The target was the conjugal transfer protein TraR from Pseudoalteromonas, possibly a single domain of it.

Target sequence: MHHQKILNDEIAQVKLHILTMLSQSAYPAHQHLIKILNSTANNEWLDCAAQKLGPEYALLINRMTKLEAAVSQIEIGQYGYCCDCEEKISAKLLEQDPAIQRCTKCAS

Starting nanobody, numbered sequentially rather than by an antibody scheme: DVQLVESGGGLVQPGGSLRLSCAASESISSNVLMAWYRQGPGEQRELVAVILGSGSADYADSVKGRFTISRDNAKNMVYLLMSNLRPEDTAVYYCNRGLARPWGQGTQVTVSS

Predicted complex (target, then binder):
């Protein structure tokens, strides 16, 4: 499961970056949010973060969404197929971005 | 702590292109997320692009399709190629590496006719 390990490593990188941004914030609400997120189950973490984080985190939340969707696709045996046309996504595209959801044709 | 030095900014006309560089003082681990942020006049610092250890990249909606982040671990470099620049891209641009890193001085990008 090479792709699942890569995806899980990327999830960890993004979560850590979000938590670091919060830790460097001067807002007390962000320090409280760190405690909430650290006590939140893995399967609820993204929903909690997305609900509570403002637009300055949108890029990271969007990346997390793609990553978790890709992990879910592995779990149901659908990883590597375009979400629009259902054709197989090339191995080259998956090497470039393991969370890619669309083939080149449908992405354009 | 790794020092990061941003360069490549300047004055360009709307529609122009620039490539920003971020030089790291030491090796950049392939397991470390790298990012570009920007801060415009009177604005809060905004995350514009990330590149993950795998080489995967993602972008803020405001720059998607116009900016490209890349990394060259052999040269300890991260780049931001900016094309089709707009006046709202005017900002000081900062490179960021991983966790607990103080912000550098950044590099100024000014898009004006």
């Amino acid at each position: 499961m090479h792709h699942q390990k890569i995806l899980n490593d990327e999830i960890a990188q993004v979560k850590l970056h979000i938590l670091t941004m919060l830790s460097q914030s001067a807002y007390p609400a962000h320090q409280h949010l760190i405690k909430i997120l650290n006590s939140t189950a893995n399967n609820e973490w993204l929903d909690c973060a997305a609900q509570k984080l403002g637009p300055e985190y949108a890029l990271l939340i969007n990346r997390m969404t793609k990553l978790e969707a890709a992990v879910s696709q592995i779990e149901i045996g659908q990883y590597g197929y375009c979400c629009d046309c259902e054709e197989k996504i090339s191995a080259k595209l998956l090497e470039q971005d393991p969370a890619i959801q669309r083939c080149t044709k449908c992405a354009s | 702590d790794v020092q990061l030095v941003e360069s490549g900014g300047g004055l360009v006309q709307p529609g122009g292109s620039l490539r920003l560089s971020c030089a790291a003082s030491e090796s950049i681990s392939s397991n470390v997320l790298m990012a570009w942020y920007r801060q415009g006049p009177g604005e809060q610092r905004e995350l514009v692009a990330v590149i993950l250890g795998s080489g995967s990249a993602d972008y803020a909606d405001s720059v998607k399709g116009r900016f490209t982040i890349s990394r060259d671990n052999a040269k300890n470099m991260v780049y931001l190629l900016m094309s089709n620049l707009r006046p709202e891209d005017t900002a000081v641009y900062y490179c960021n590496r991983g966790l607990a890193r103080p912000w550098g001085q950044g590099t100024q990008v000014t898009v004006s006719s």

All structures and binding outcomes here are computed predictions, not measurements.

The first variant, L33I in CDR1, was predicted to be severely damaging. In the parent, L33 lay against target Q13, V14 and H17, and with isoleucine the nanobody could no longer be placed with confidence. The two residues are equally large and hydrophobic, so the fit against this helix probably depended on shape, with isoleucine branching closer to the backbone.

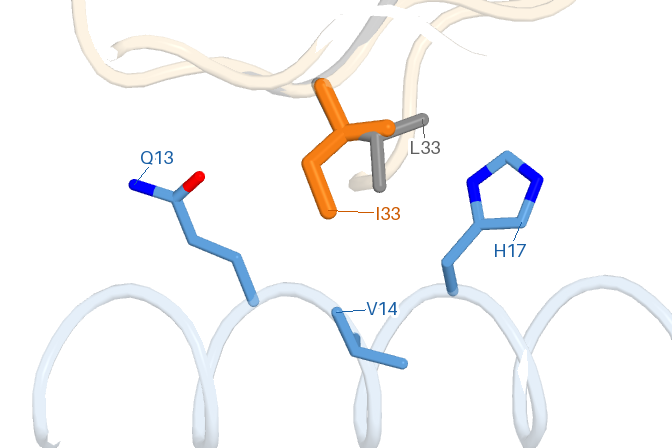
L33I beside target Q13, V14 and H17, with the old side chain in gray, the new one in orange and the target's residues in blue. In every panel, a dashed line is a polar contact in that particular model; the description keeps to bonds found in a majority of the models.

G55W in CDR2 was predicted to destabilize the complex greatly. The parent's glycine only grazed target Q96, and the variant had no reliable binding pose. Tryptophan may have been too bulky for the site, or the loop may have needed a backbone conformation that glycine adopts more easily.

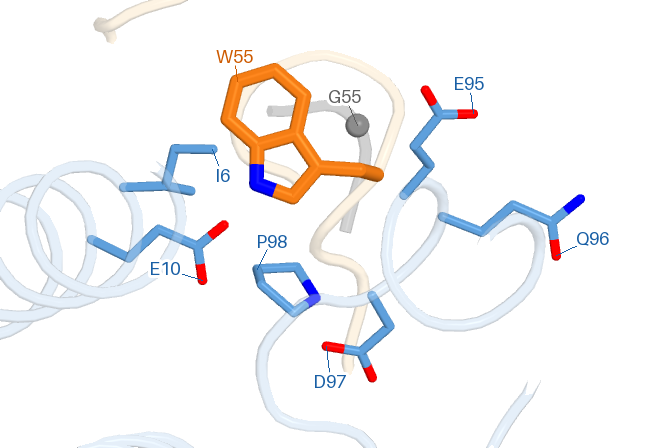
G55W laid onto the parent's pose, near target I6, E10 and E95 to P98.

Together, the CDR2 edits G53N and D58I were predicted to be very damaging. The backbone of G53 had hydrogen-bonded to target Q13, while D58 had formed salt bridges with target R63 and K66. No dependable pose remained. Isoleucine cannot pair with those positive charges, and asparagine may have strained the loop, but neither edit was tested alone.

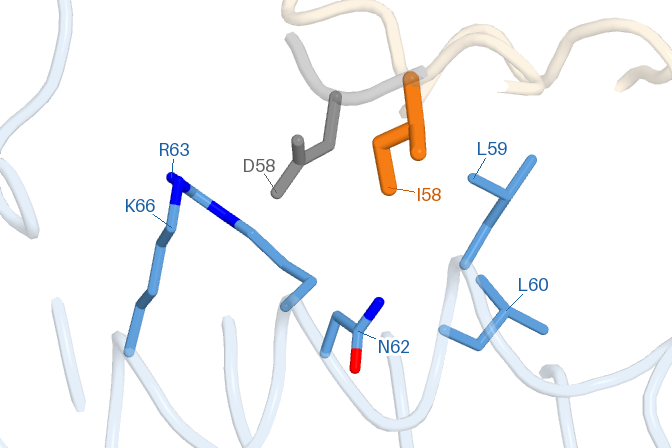
D58I among target L59, L60, N62, R63 and K66.

L52H with S56N, also in CDR2, was predicted to destabilize the complex severely. L52 had rested against target E10, Q13 and R63, and S56 had hydrogen-bonded to target E10 and the backbone of Q96. The variant's placement was uncertain. A polar ring may have been a poor substitute for leucine, though this pair alone could not show which edit was responsible.

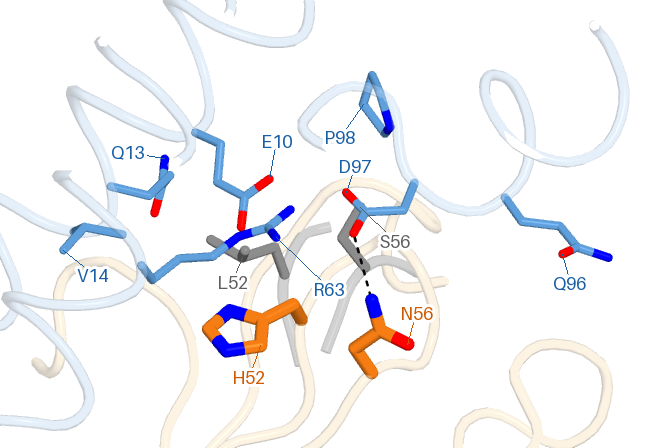
L52H and S56N with target E10, Q13, V14, R63 and Q96 to P98.

The prediction for N31P in CDR1 with L52Q in CDR2 was also one of heavy damage. N31 had made only marginal contact with target Q13, and the variant yielded no trustworthy pose. Both polar replacements for L52 had now fared badly, suggesting that it served as a nonpolar surface for the stems of the target's long side chains. Proline could also have distorted CDR1.

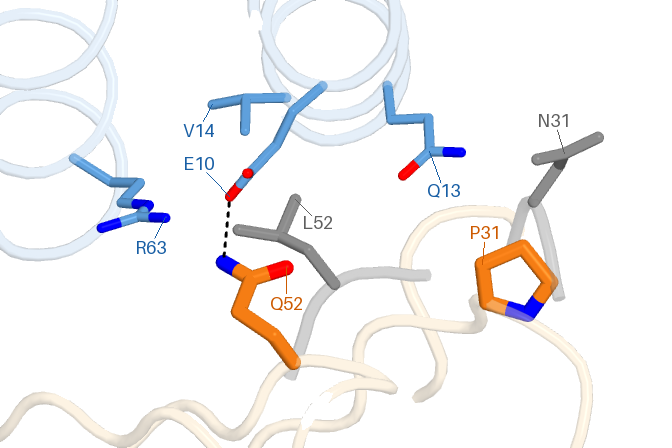
L52Q and N31P near target E10, Q13, V14 and R63.

Combining L33Y in CDR1 with G55Q in CDR2 was predicted to be highly damaging, and the arrangement of the complex became uncertain. Tyrosine may have overfilled the space that L33 occupied against target Q13, V14 and H17. Glutamine replaced the loop glycine near target Q96. Each position had already responded badly to a single edit, so either could have contributed.

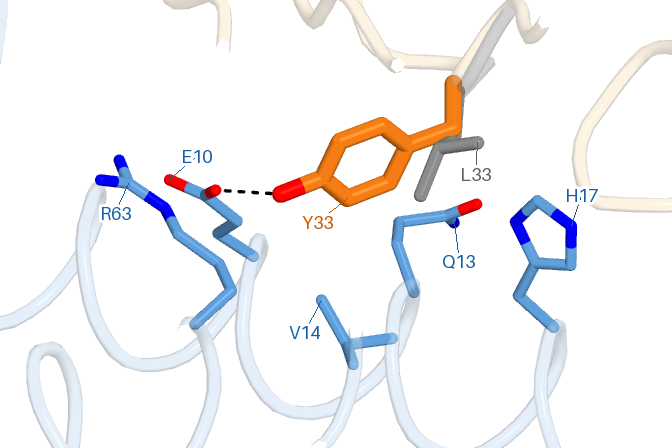
L33Y with target E10, Q13, V14, H17 and R63.

On its own, S56H in CDR2 was predicted to destabilize the complex. Serine's hydrogen bonds to target E10 and the Q96 backbone gave way to a histidine that hydrogen-bonded to target R63 and leaned on R63 and D97. Binder D58 gained contact with target L59, but it lost its salt bridge to R63, and neither it nor binder L52 still packed against that arginine. The new contacts apparently did not repay the ones they displaced.

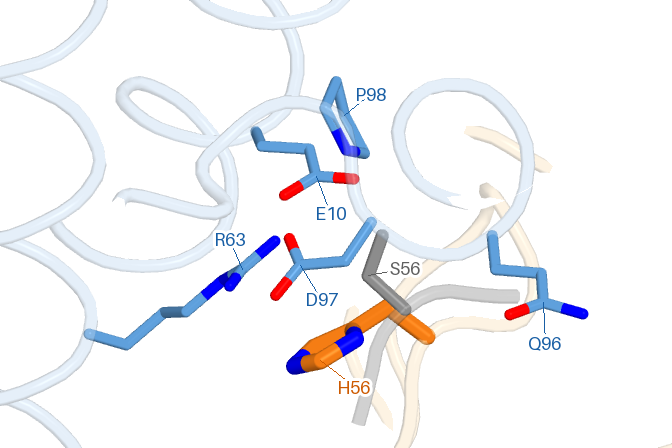
S56H among target E10, R63, Q96, D97 and P98.

A large destabilization was predicted for L33P in CDR1 with S56G in CDR2, which left no credible pose. Proline offered less side chain to lay against target Q13, V14 and H17 and constrained the backbone. Glycine lacked the hydroxyl with which S56 had reached target E10. The two effects could not be separated.

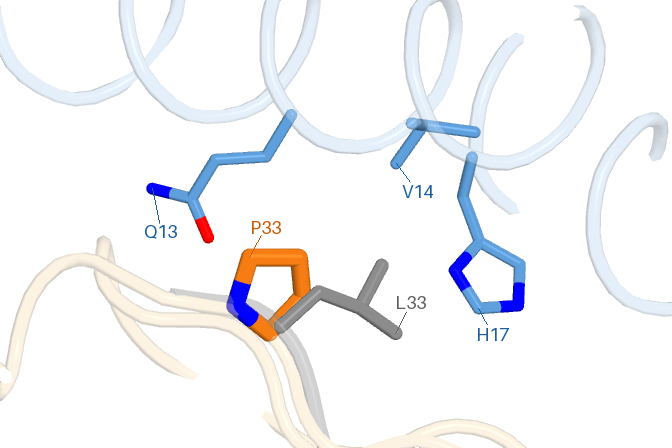
L33P laid onto the parent's pose, beside target Q13, V14 and H17.

Y59D in the nanobody's CDR2 was predicted to be advantageous, and this variant became the parent. Both tyrosine and aspartate only brushed target L59, while binder D58 stopped packing against target R63 but kept its salt bridges. The contacts did not explain the gain. Extra negative charge in the general vicinity of target R63 and K66 was one possible reason.

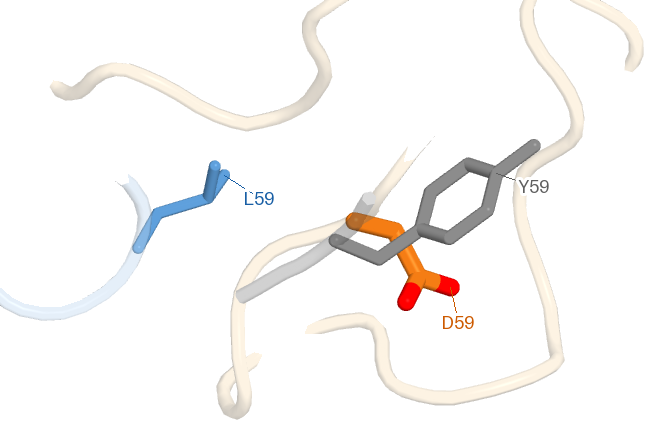
The nanobody's Y59D edit next to target L59.

D58E in CDR2 and L99F in CDR3 were together predicted to stabilize the complex, and both were carried forward. The longer glutamate kept the salt bridges to target R63 and K66 and added packing against target L59 and R63. In this parent, L99 lay on target H17, T20 and M21, with a backbone hydrogen bond to Q24. Phenylalanine retained all of these and also packed against Q24. Either extension could have supplied the benefit.

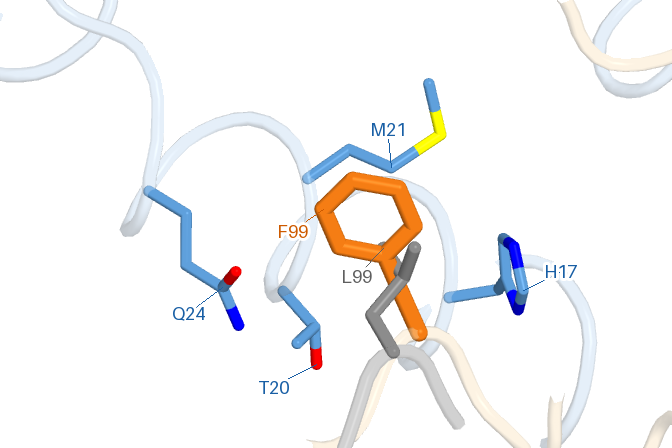
L99F against target H17, T20, M21 and Q24.

G98F in CDR3 was predicted to be severely damaging. Where glycine had merely skirted target H17 and T20, the ring pressed against target Q13 and L16. Binder L33 and S54 gained backbone hydrogen bonds, but the bonds from binder G53 to target Q13 and from S56 to E10 disappeared, as did the packing of binder F99 on target H17. The added bulk seemed to have shifted the nanobody on the helix, disturbing even CDR2.

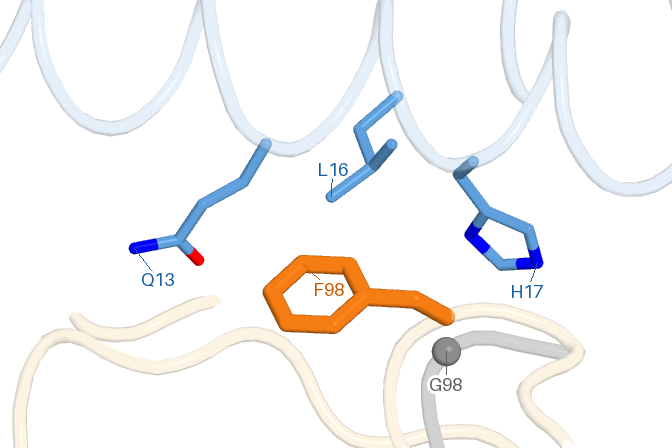
G98F with target Q13, L16 and H17.

The CDR3 pair F99G and R101K was predicted to be advantageous and gave the next parent. Position 99 surrendered its packing along target H17, T20, M21 and Q24 and its bond to Q24, and the glycine backbone hydrogen-bonded to H17 instead. R101 had simply rested on target Q24, whereas K101 added hydrogen bonds involving both its own backbone and that of Q24. Framework Y37 also gained contact with target M21. Losing the ring may have let CDR3 settle closer, although neither edit could be credited alone.

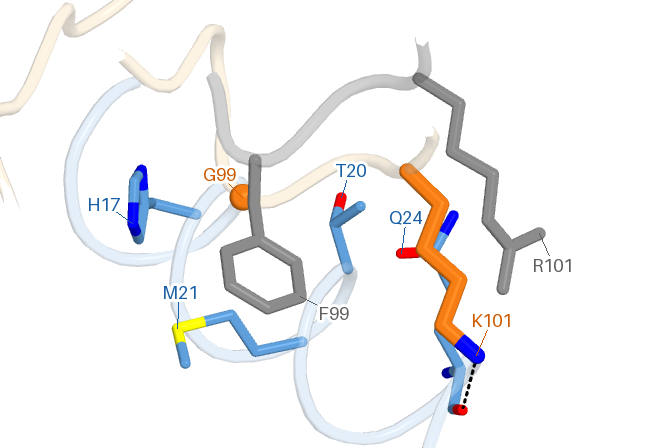
F99G and R101K along target H17, T20, M21 and Q24.

S54Y in CDR2 with N96M in CDR3 was predicted to destabilize the complex. Tyrosine exchanged serine's hydrogen bond to target E10 for packing on target I6 and D9. Methionine lay against target H17 and M21, where asparagine had hardly reached H17. Other contacts formed with target Q13 and R63, but binder K101 lost its backbone bond to target Q24. The added packing appeared not to make up for the lost hydrogen bonds.

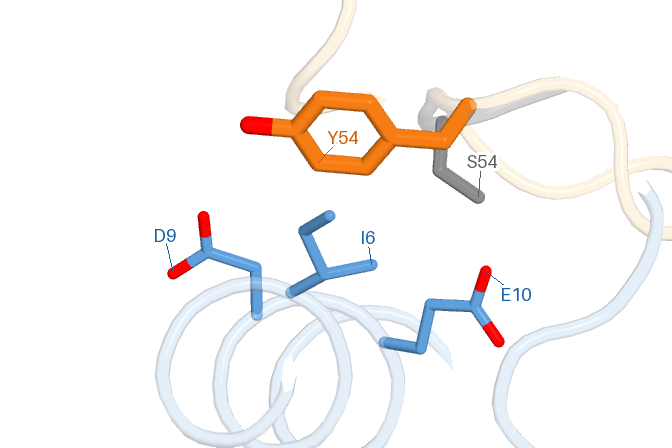
S54Y near target I6, D9 and E10.

Introducing A100E and K101D into CDR3 was predicted to be damaging. Position 100 stayed at the fringe of target T20 and Q24 with either side chain. The short aspartate at 101 scarcely met target Q24, giving up lysine's packing and hydrogen bonds. That loss was the likelier cause, though the adjacent negative charges may also have unsettled the loop.

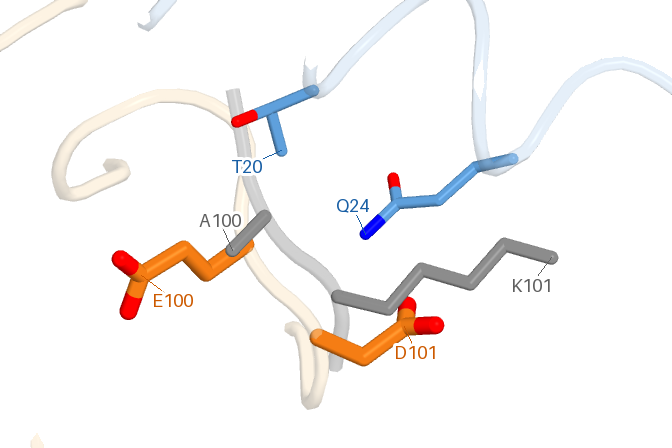
K101D and A100E beside target T20 and Q24.

S30A in CDR1 was predicted to be tolerated, with essentially no change, and the parent was retained. Serine had been in only faint contact with target Q13, and alanine made a backbone hydrogen bond to it. The hydroxyl therefore seemed dispensable, and the new bond brought no evident benefit.

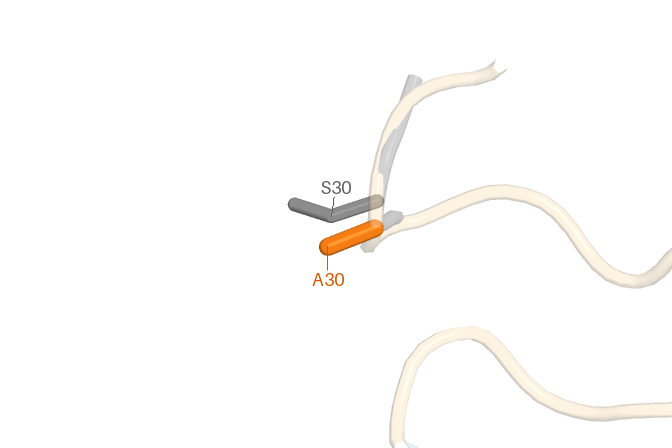
S30A, with no target residue near enough to be drawn.

The CDR2 edits V50L and S56N were jointly predicted to be neutral and were not carried forward. Leucine extended valine's hydrophobic contact from target L59 to L60. Asparagine preserved the hydrogen bond to target E10, which histidine had lost, and also rested on target D97. Binder E58 picked up packing against target R63. This tolerance suggested that L52H had been the main problem in the earlier L52H and S56N variant, although the parent and partner edit differed.

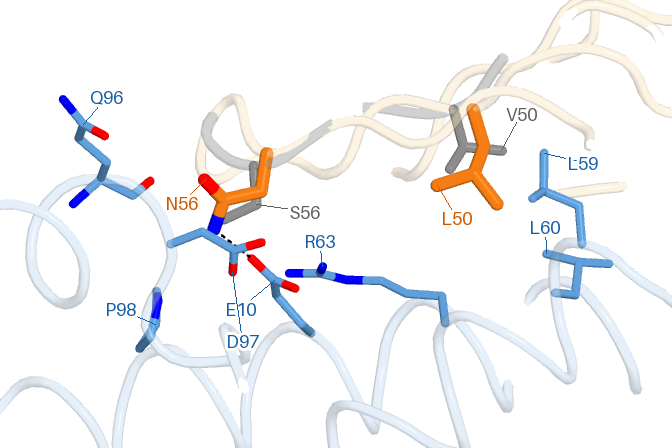
S56N and V50L with target E10, L59, L60, R63 and Q96 to P98.

For S54A in CDR2 with G99N in CDR3, the prediction was a large destabilization. Alanine could not maintain serine's hydrogen bond to target E10. Asparagine lost glycine's backbone bond to target H17 and only grazed T20, and binder K101 lost its backbone bond to target Q24. New packing of binder L52 on target R63 did not compensate. Position 99 had previously held leucine and phenylalanine, so size alone was an unlikely explanation. Asparagine supplied neither their packing nor glycine's bond.

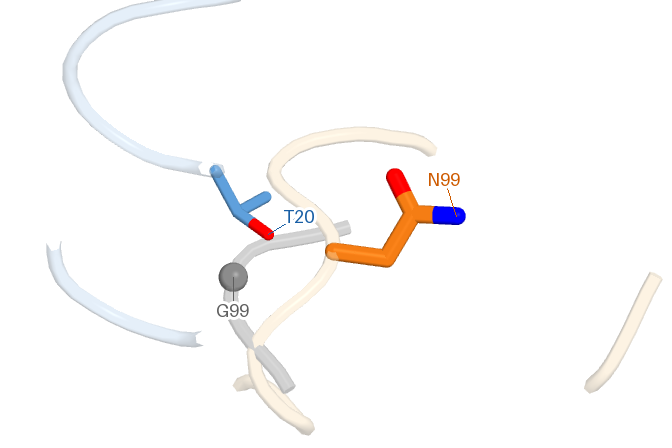
G99N near target T20, with the parent laid onto the variant's pose.

N31Q in CDR1 with N96T in CDR3 was predicted to be very damaging. Both positions remained peripheral, with Q31 just reaching target D9 and Q13, and T96 just reaching target H17. Binder S30 even gained a backbone bond to target Q13, and binder L52 gained packing on target R63. The contacts did not account for the result, and one or both asparagines may have helped shape the loops.

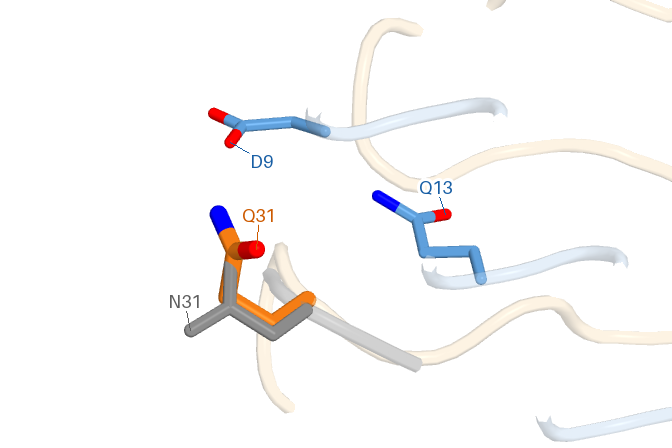
N31Q beside target D9 and Q13.

V32A in CDR1 with K101D in CDR3 was predicted to destabilize the complex. Position 32 had little contact with target Q13 before or after, while aspartate again forfeited lysine's interactions with target Q24. Binder G99 lost its bond to target H17, and binder Y37 its packing on target M21, despite new contacts from binder N31, E58 and A100. Both variants containing K101D had fared worse, which implicated that edit without isolating it.

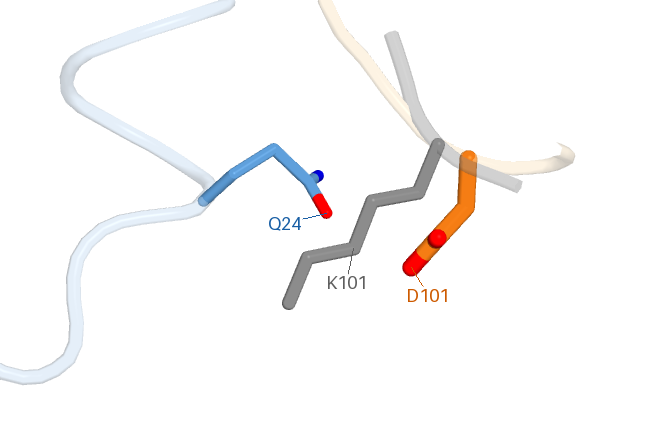
K101D next to target Q24.

The best design overall came from the F99G and R101K variant and differed from the start by D58E, Y59D, L99G and R101K. It was predicted to form a much more stable complex than the starting nanobody, with a confidently modelled interface.

Final sequence: DVQLVESGGGLVQPGGSLRLSCAASESISSNVLMAWYRQGPGEQRELVAVILGSGSAEDADSVKGRFTISRDNAKNMVYLLMSNLRPEDTAVYYCNRGGAKPWGQGTQVTVSS

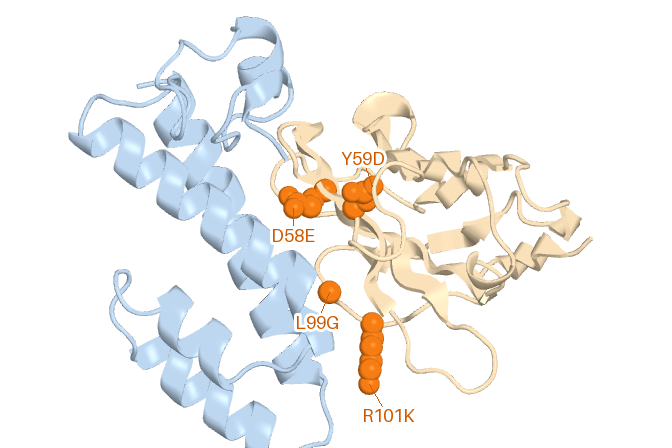
The whole final complex, with the target in pale blue, the nanobody in pale orange and the side chains that differ from the start as orange spheres.

The predictions favored a binder that followed the target helix from E10 to Q24 with close-fitting side chains and backbone hydrogen bonds. Leucine suited binder position 33, against target Q13, V14 and H17, and position 52, against target E10 and Q13. Target E10 was best met by small hydrogen-bond donors, serine at binder 54 and serine or asparagine at 56. The backbones of binder G53 and G99 bonded to target Q13 and H17 respectively, and framework Y37 bonded to H17 while covering M21. At target Q24, the favored partner was binder K101, alongside G99.

On the helix bearing target L59 and L60, the predictions favored hydrophobic cover from binder L47 and a valine or leucine at 50. Target R63 and K66 called for an acidic residue at binder 58, with aspartate preferred to tyrosine at 59. They disfavored replacing binder L33, even with isoleucine, and putting large rings in place of G55 or G98. Variants with a polar residue at 52 or aspartate at 101, or that lost a hydrogen bond to target E10, also fared poorly, as did those changing N31 or N96, though much of that evidence came from paired edits. Added contacts were generally not predicted to help when they came at the expense of the existing hydrogen bonds and salt bridges.